The starting design is a 70-residue minibinder of three helices, modeled against a DsrE/DsrF-like family protein from Bacteroidota. All structures and binding effects described here are computed, and none has been measured in a laboratory.

Target sequence: MKTILSTLILSFVLMSANAQKSASSMATKNENPAAYNYVVMTKKVDQLYPILLAAAHLAKEDKKQFGQFEVIICGKDIGEMTDEQKMEKHLKEAEMLGVNILACGFSLKKFDVNPEKIPGNVKIVENGILHNMELQKKGYLSLEL

Starting design: SPEFEEFARELEAELEELPEEYEEEDLDAVLDDLINLNSAGLSEEEKEFYFNAMYVTLMTLKAKRRRRQQ

Folding the sequences together gives this model.
Amino acid sequence: MKTILSTLILSFVLMSANAQKSASSMATKNENPAAYNYVVMTKKVDQLYPILLAAAHLAKEDKKQFGQFEVIICGKDIGEMTDEQKMEKHLKEAEMLGVNILACGFSLKKFDVNPEKIPGNVKIVENGILHNMELQKKGYLSLEL
Amino acid sequence: SPEFEEFARELEAELEELPEEYEEEDLDAVLDDLINLNSAGLSEEEKEFYFNAMYVTLMTLKAKRRRRQQ
Repeated sequence: MKTILSTLILSFVLMSANAQKSASSMATKNENPAAYNYVVMTKKVDQLYPILLAAAHLAKEDKKQFGQFEVIICGKDIGEMTDEQKMEKHLKEAEMLGVNILACGFSLKKFDVNPEKIPGNVKIVENGILHNMELQKKGYLSLEL
Repeated sequence: SPEFEEFARELEAELEELPEEYEEEDLDAVLDDLINLNSAGLSEEEKEFYFNAMYVTLMTLKAKRRRRQQ
């Protein structure tokens, strides 16, 4: 019974996606292609939903070229990152996709957010603007929302 | 939930037995399902169930891949 449910879940998920499994094996192999690295900066925690959706699309499209994907949260609403229920799903999605979620330490100070209440798997960088620019110098594709 | 935890253990066991040549198809399918989860007309309870099942699937397959690369 439970093994059948597991198989049915996978089948149902595949049917919902309307996935076509026809091989893309015609593609010329490039075993060491340049990776695409991404950085997204946002002042709205709620934007994590569309950002992670975009990361999922890029992970699928880029395949082996999908590199680093970093999300930097700054701004006055950064305290929302202390809400474990809100953040739990975002952090799980980020882990699934290999996305790094970062908090701007300057914003935490400015808006009186206790850094000890930020989820432990979120990195705190001292200055999110500087971190973004340093990544851009390394060739990261950058978007600010 | 205790019921999901038992389901997850059985799902993990099945994924551990999955032959390597089928793993890429499963990873690709789970990414498709993650992309479409919110547009599939599912209830919030159904979305939560499938999201957690996808999480278990991806994390299990990633762990298998890491062990093989050692």

The binder's first helix lies along the target's N-terminal segment. In the second, Asp28 and Asp32 form salt bridges with target Lys60, while Ile35 rests against target Ala56 and His57. The third helix lays Phe51, Tyr55 and Leu58 along the target's helical stretch from Lys89 to Met96. Each variant is built on the best design so far, the incumbent, and compared with it.

The first substitution, p.Asp26Val, replaces a second-helix aspartate that has no stable contact with the target. The predicted binding call is a gain, and the variant becomes the incumbent. The binder shifts, with Val26 meeting target Val13 and binder Phe7 reaching target Leu5. A nonpolar side chain probably suits this greasy target helix better than a carboxylate does.

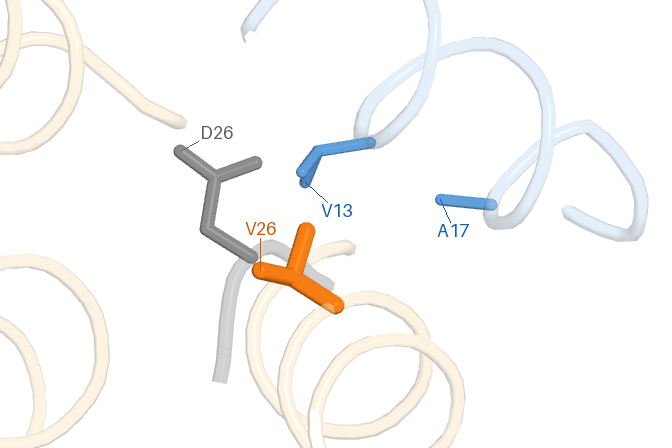
Close-up of p.Asp26Val, with the old side chain in gray, the new one in orange, and target Val13 and Ala17 in blue. In every panel, a dashed line is a polar contact in that particular model; only those that persist from model to model count as bonds in the text.

In the third helix, p.Leu58Val shortens a side chain that leans on target Met96. With it applied, predicted binding is greatly enhanced, so it is carried forward. Val58 still touches Met96, and as the pose adjusts, binder Met59 joins it there, while binder Ile35 leaves target Leu53. The smaller residue may let the helix settle more comfortably around the target methionine.

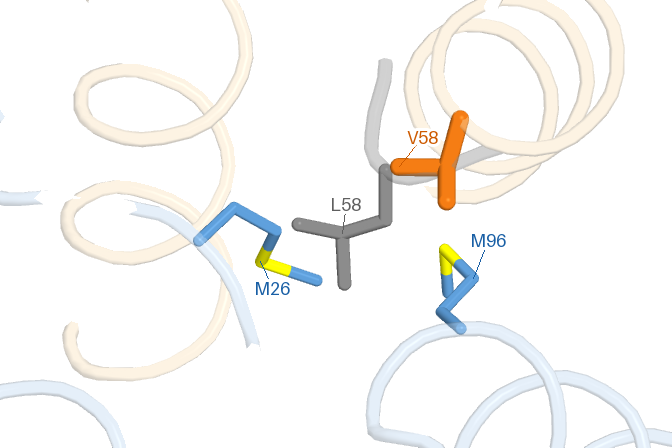
The p.Leu58Val site with target Met26 and Met96.

Next, p.Glu17Phe puts an aromatic ring in place of a first-helix glutamate that makes no lasting target contact. For this variant, we'd expect binding on par with the incumbent's, and Glu17 stays. The pose moves, but the ring finds no partner, and a hydrophobic group presumably needs one to be useful.

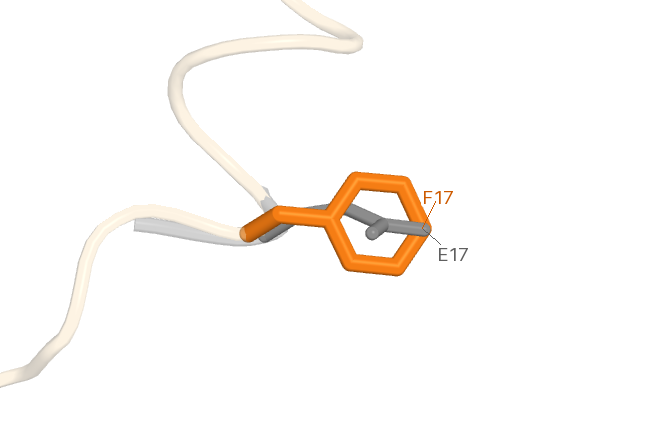
View of p.Glu17Phe, with the old binder overlaid on the new pose and no target residue near enough to draw.

The substitution p.Tyr55Ile alters a third-helix tyrosine that lies against target Lys92, Glu95 and Met96 and hydrogen-bonds to Glu95. The modeled complex suggests that it loosens binding greatly, so the incumbent stands. In a shifted pose, Ile55 touches Lys92 and Met96 but loses Glu95 altogether, probably because it has neither the ring's reach nor its hydroxyl.

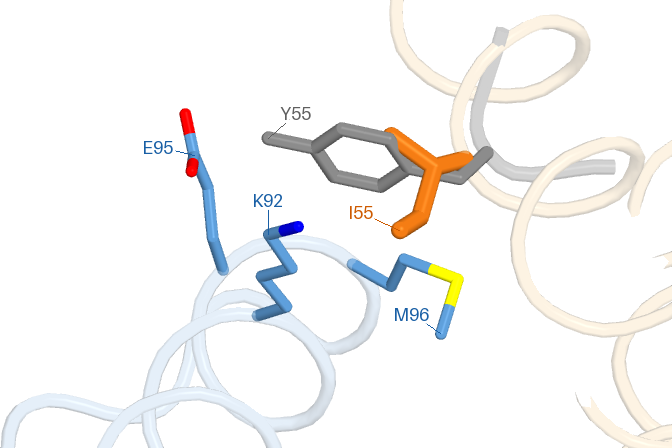
The p.Tyr55Ile site with target Lys92, Glu95 and Met96.

One helical turn away, p.Phe51Met replaces a ring nestled among target Lys89, Lys92, Glu93 and Met96. After this change, the binder is predicted to hold on more loosely, and Phe51 is retained. Met51 keeps only the Glu93 contact, although the repositioned binder gains a hydrogen bond from its Asn52 to target Lys92. A thin, flexible chain seems unable to cover the surface that the flat ring spans.

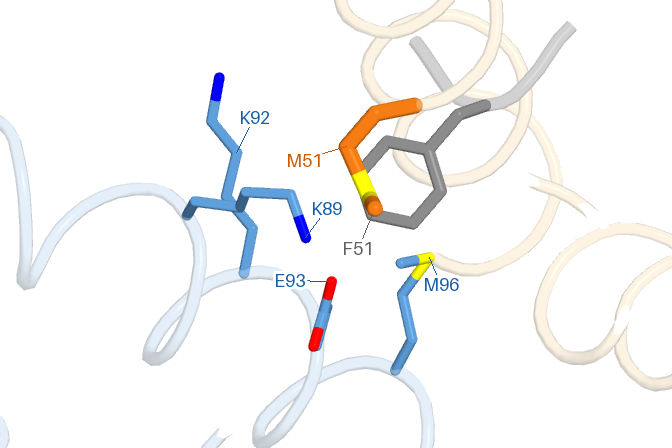
Close-up of p.Phe51Met with target Lys89, Lys92, Glu93 and Met96.

With p.Tyr55Val, a small branched residue replaces the tyrosine that contacts target Lys92, Glu95 and Met96. The computed verdict is much worsened binding, and the variant is set aside. The pose shifts, and valine, like isoleucine, keeps Lys92 and Met96 but gives up both packing and hydrogen bonding with Glu95. Hydrophobicity alone appears insufficient here.

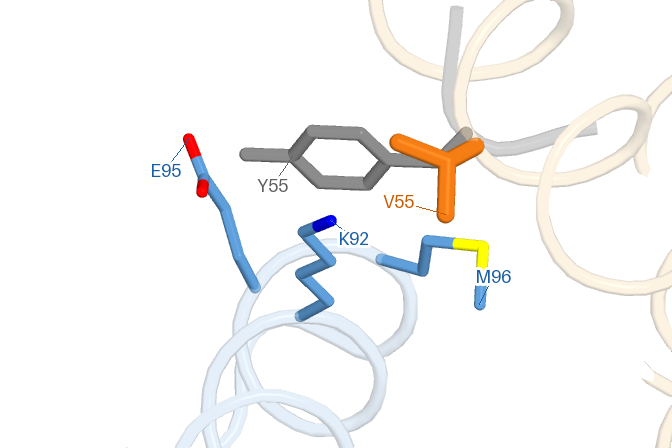
The p.Tyr55Val site with target Lys92, Glu95 and Met96.

In the first helix, p.Glu14Phe changes a glutamate that touches target Thr3 in the starting design but has no consistent partner in the incumbent. The predicted call is a large loss, so Glu14 remains. The variant cannot be placed reliably on the target, which leaves no contacts to explain the result.

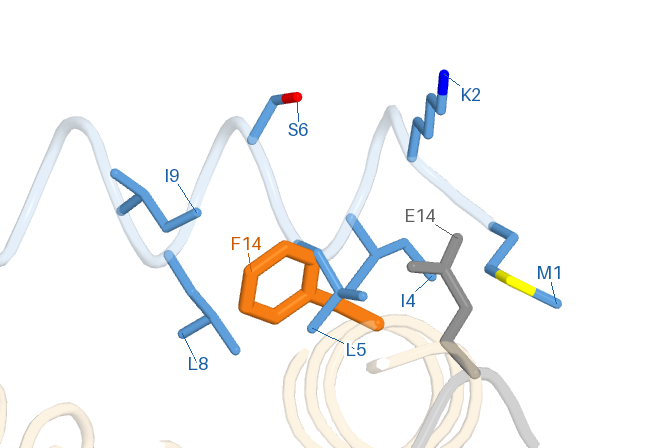
The p.Glu14Phe variant overlaid on the earlier design's pose, with target Met1, Lys2, Ile4, Leu5, Ser6, Leu8 and Ile9.

The substitution p.Asp32Asn neutralizes a second-helix aspartate that lies against target Lys60 and forms a salt bridge with it. With the amide in place, binding is predicted to be maintained, and the incumbent is unchanged. Asn32 still touches Lys60 and hydrogen-bonds to it, while binder Asp28 loses its own bridge as the pose moves. The hydrogen bond may offset some of the lost charge pairing, or these bridges may contribute little.

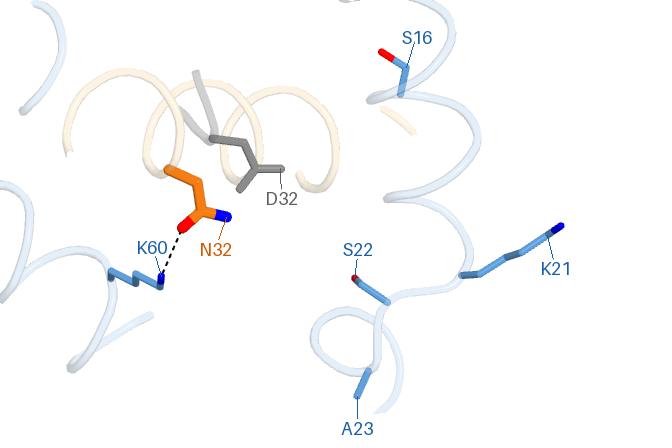
Close-up of p.Asp32Asn with target Ser16, Lys21, Ser22, Ala23 and Lys60.

Next door, p.Asp33Ala trims an aspartate that rests on target Phe12. We'd expect this variant to bind about as well as the incumbent, and it is not adopted. Ala33 keeps the Phe12 contact, and a shift brings binder Phe7, Leu11 and Glu14 against target Ile4, Leu5 and Lys2, respectively. The carboxylate seems dispensable, and the added contacts bring no evident net benefit.

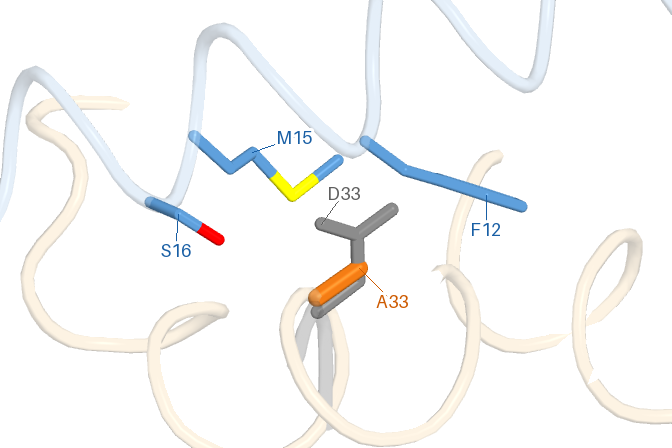
The p.Asp33Ala site with target Phe12, Met15 and Ser16.

The substitution p.Tyr55Lys places a positive charge where the tyrosine hydrogen-bonds to target Glu95 and lies along Lys92 and Met96. Modeling suggests that it loosens binding sharply, so the tyrosine stays. No dependable pose emerges. Lysine could in principle pair with Glu95, but it lacks the ring and might be repelled by Lys92.

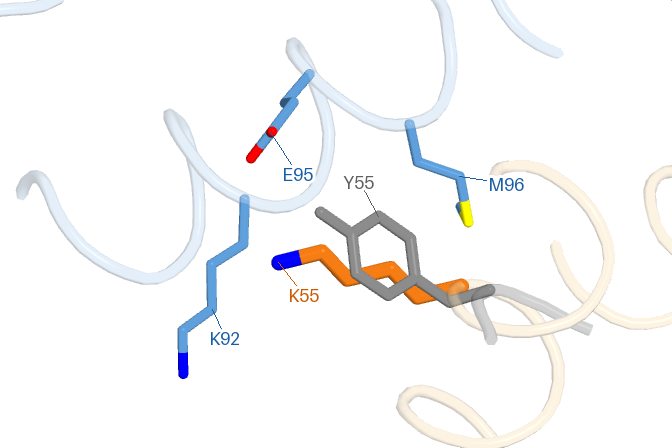
Close-up of p.Tyr55Lys with target Lys92, Glu95 and Met96.

Back in the first helix, p.Glu17His swaps the unengaged glutamate for a polar ring. Afterward, the modeled binder holds on about as tightly as the incumbent, which keeps its place. The pose changes, but His17 forms no regular contact either, probably because the position lies too far from the target.

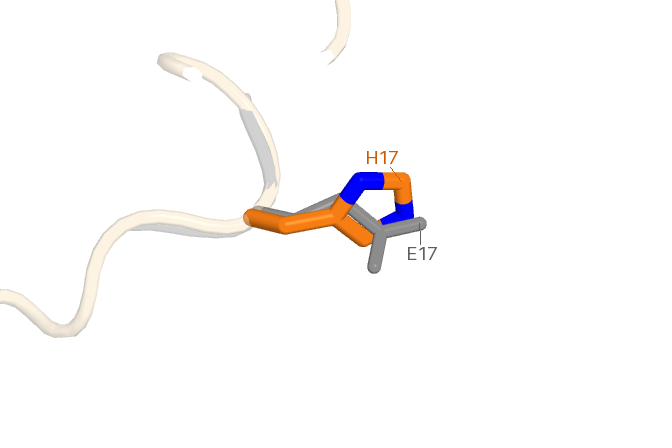
View of p.Glu17His, with the old binder superposed on the new pose and no target residue within drawing distance.

At the same position, p.Glu17Gln removes the charge of the contact-free glutamate while preserving its shape. The computed binding verdict is steady, and the substitution is not kept. Gln17 has no persistent partner, though binder Asp33 gains a hydrogen bond to target Ser16 in the adjusted pose. Position 17 appears indifferent to the chemistries tried.

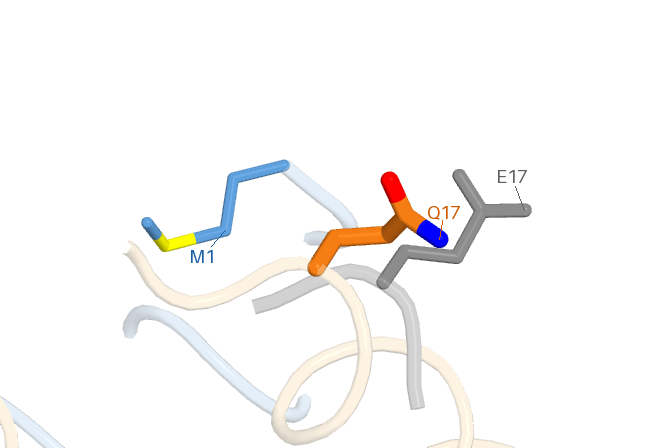
The p.Glu17Gln site with target Met1.

In the loop after the second helix, p.Asn38Met replaces an asparagine that hydrogen-bonds to target Tyr49. The binding call is a large predicted loss, and Asn38 is retained. Met38 packs against target Tyr49, Leu52 and Leu53 and makes a backbone hydrogen bond to Tyr49. These contacts do not explain the loss, though the accompanying shift in pose or the missing amide might.

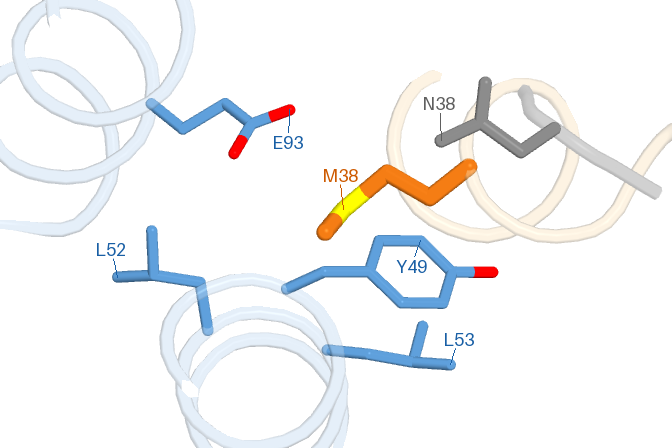
View of p.Asn38Met, with the old binder overlaid on the new pose, showing target Tyr49, Leu52, Leu53 and Glu93.

The substitution p.Ile35Phe enlarges a second-helix residue seated on target Ala56 and His57. With it applied, computed binding is greatly reduced, so Ile35 stays. Phe35 touches target Leu53 and His57 but leaves Ala56. The binder also loses Asp28's salt bridge to target Lys60, Leu31's contact with target Ala59 and Asn38's hydrogen bond to target Tyr49. The ring is probably too bulky for this seat and disturbs its neighbors.

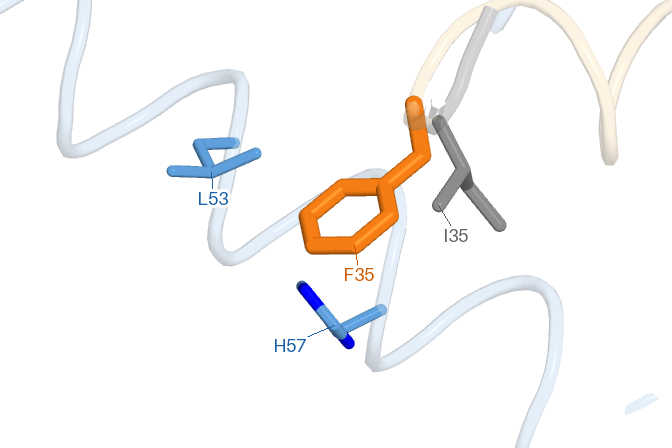
View of p.Ile35Phe, with the old binder overlaid on the new pose, showing target Leu53 and His57.

In the third helix, p.Tyr50Thr shrinks a tyrosine that touches target Ile9 in the starting design but has no firm contact in the incumbent. For this variant, we'd expect binding comparable to the incumbent's, and Tyr50 remains. The pose shifts and Thr50 is equally unengaged, so there is apparently little to lose here in this background.

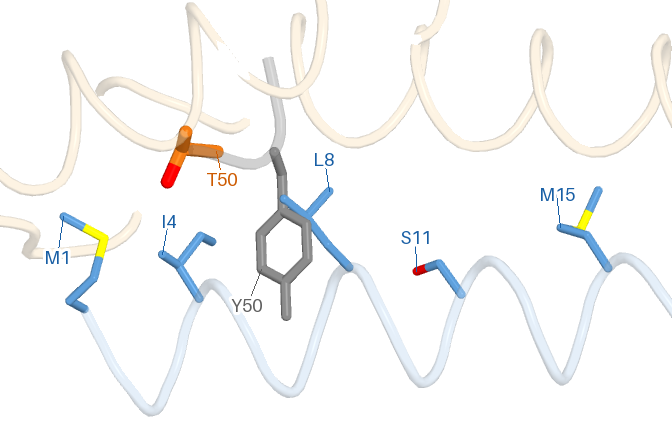
The p.Tyr50Thr site with target Met1, Ile4, Leu8, Ser11 and Met15.

With p.Phe51Asp, a short acid replaces the ring lying among target Lys89, Lys92, Glu93 and Met96. The model suggests far looser binding, and the incumbent stands. The variant has no trustworthy pose, so any reason is tentative. As the methionine result also implies, this patch probably favors broad packing against the carbon portions of its side chains, despite the lysines' positive charges.

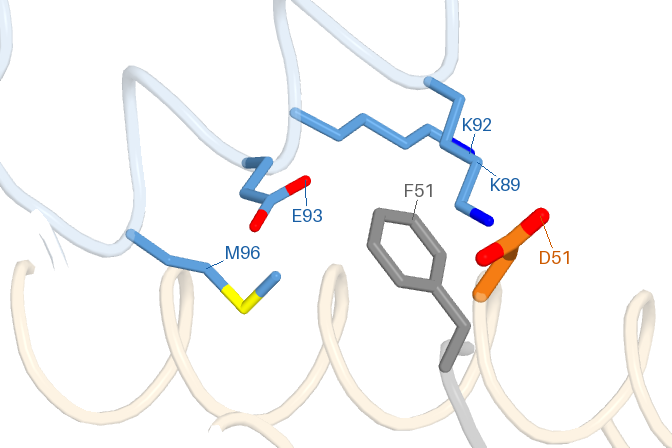
The p.Phe51Asp variant overlaid on the earlier design's pose, with target Lys89, Lys92, Glu93 and Met96.

The substitution p.Val30Ile adds a carbon to a second-helix valine that has no sustained target contact. After it, the binder is expected to grip about as tightly as before, and Val30 stays. Ile30 reaches target Phe12 in a shifted pose, but the extra buried surface may be too small to matter.

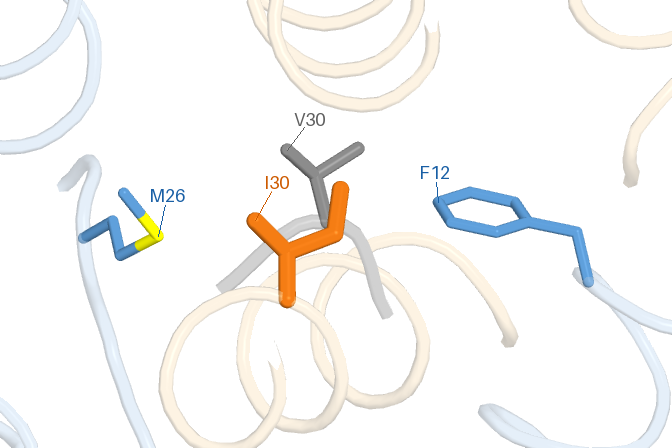
Close-up of p.Val30Ile with target Phe12 and Met26.

In the same helix, p.Asp33Gly removes the side chain that rests on target Phe12. The predicted verdict is improved binding, and this variant becomes the incumbent. Gly33 only grazes target Phe12 and Met15, while the binder resettles with its Phe7 on target Ile4 and Leu8 and its Glu14 on target Lys2. Since alanine also removes the charge without a gain, the benefit may come from extra room for the target helix, enough to outweigh glycine's usual cost to helix stability.

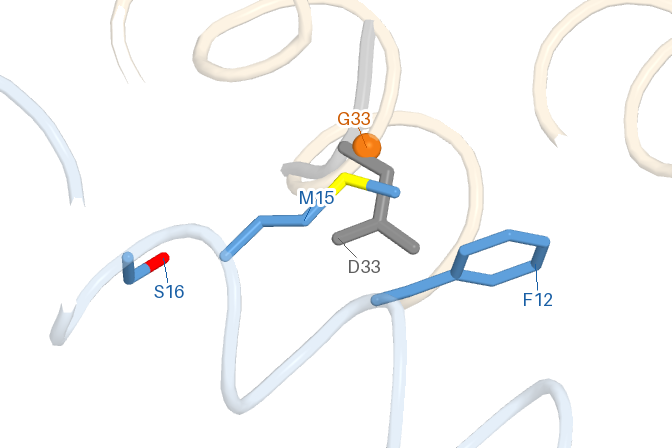
The p.Asp33Gly site with target Phe12, Met15 and Ser16.

On this new background, p.Tyr55Val again replaces the tyrosine that packs against target Lys92, Glu95 and Met96 and hydrogen-bonds to Glu95. The computed call is a large loss, so Tyr55 is kept. Val55 touches only Lys92 and Met96. This time the pose holds, which strengthens the inference that the loss is local, arising from the missing ring and its hold on Glu95.

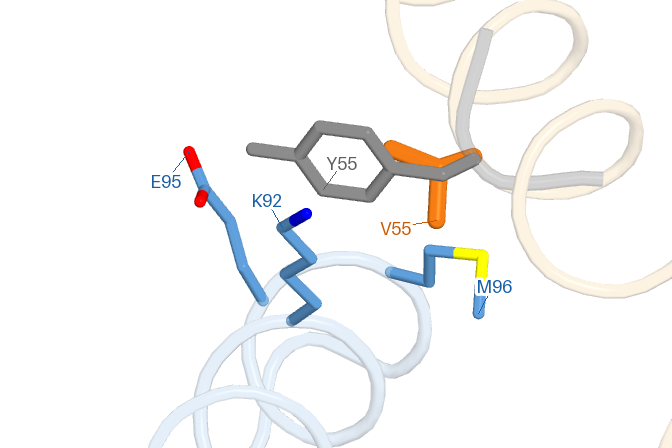
Close-up of p.Tyr55Val with target Lys92, Glu95 and Met96.

The best design overall carries p.Asp26Val, p.Leu58Val and p.Asp33Gly. It is predicted to bind far better than the starting design, and its interface is modeled with confidence.

Final design: SPEFEEFARELEAELEELPEEYEEEVLDAVLDGLINLNSAGLSEEEKEFYFNAMYVTVMTLKAKRRRRQQ

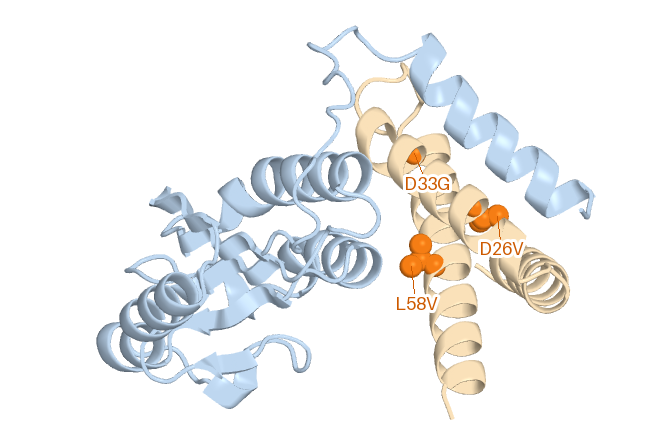
The whole final complex, with the target in pale blue, the binder in pale orange, and side chains that differ from the start as orange spheres.

Against this target, the predictions favor aromatic residues on the helical patch from Lys89 to Met96. Binder position 51 does best with phenylalanine's broad face, and position 55 with tyrosine, which both packs and hydrogen-bonds to target Glu95. The aliphatic and charged replacements tried there all fare worse. Beside them, binder position 58 strongly favors valine over leucine against target Met96.

Along the target's hydrophobic N-terminal helix, the predictions favor a nonpolar residue at binder position 26, where valine ends up against target Leu5, and glycine at position 33, facing target Phe12 and Met15. They also favor keeping binder Ile35 on target Ala56 and His57, along with Asn38 and Glu14, the latter now hydrogen-bonded to the backbone of target Ile4 and Leu5. Larger hydrophobic residues are best avoided at binder positions 14, 35 and 38, even where they add contacts, while the changes tried at 17, 30, 32 and 50 make little predicted difference.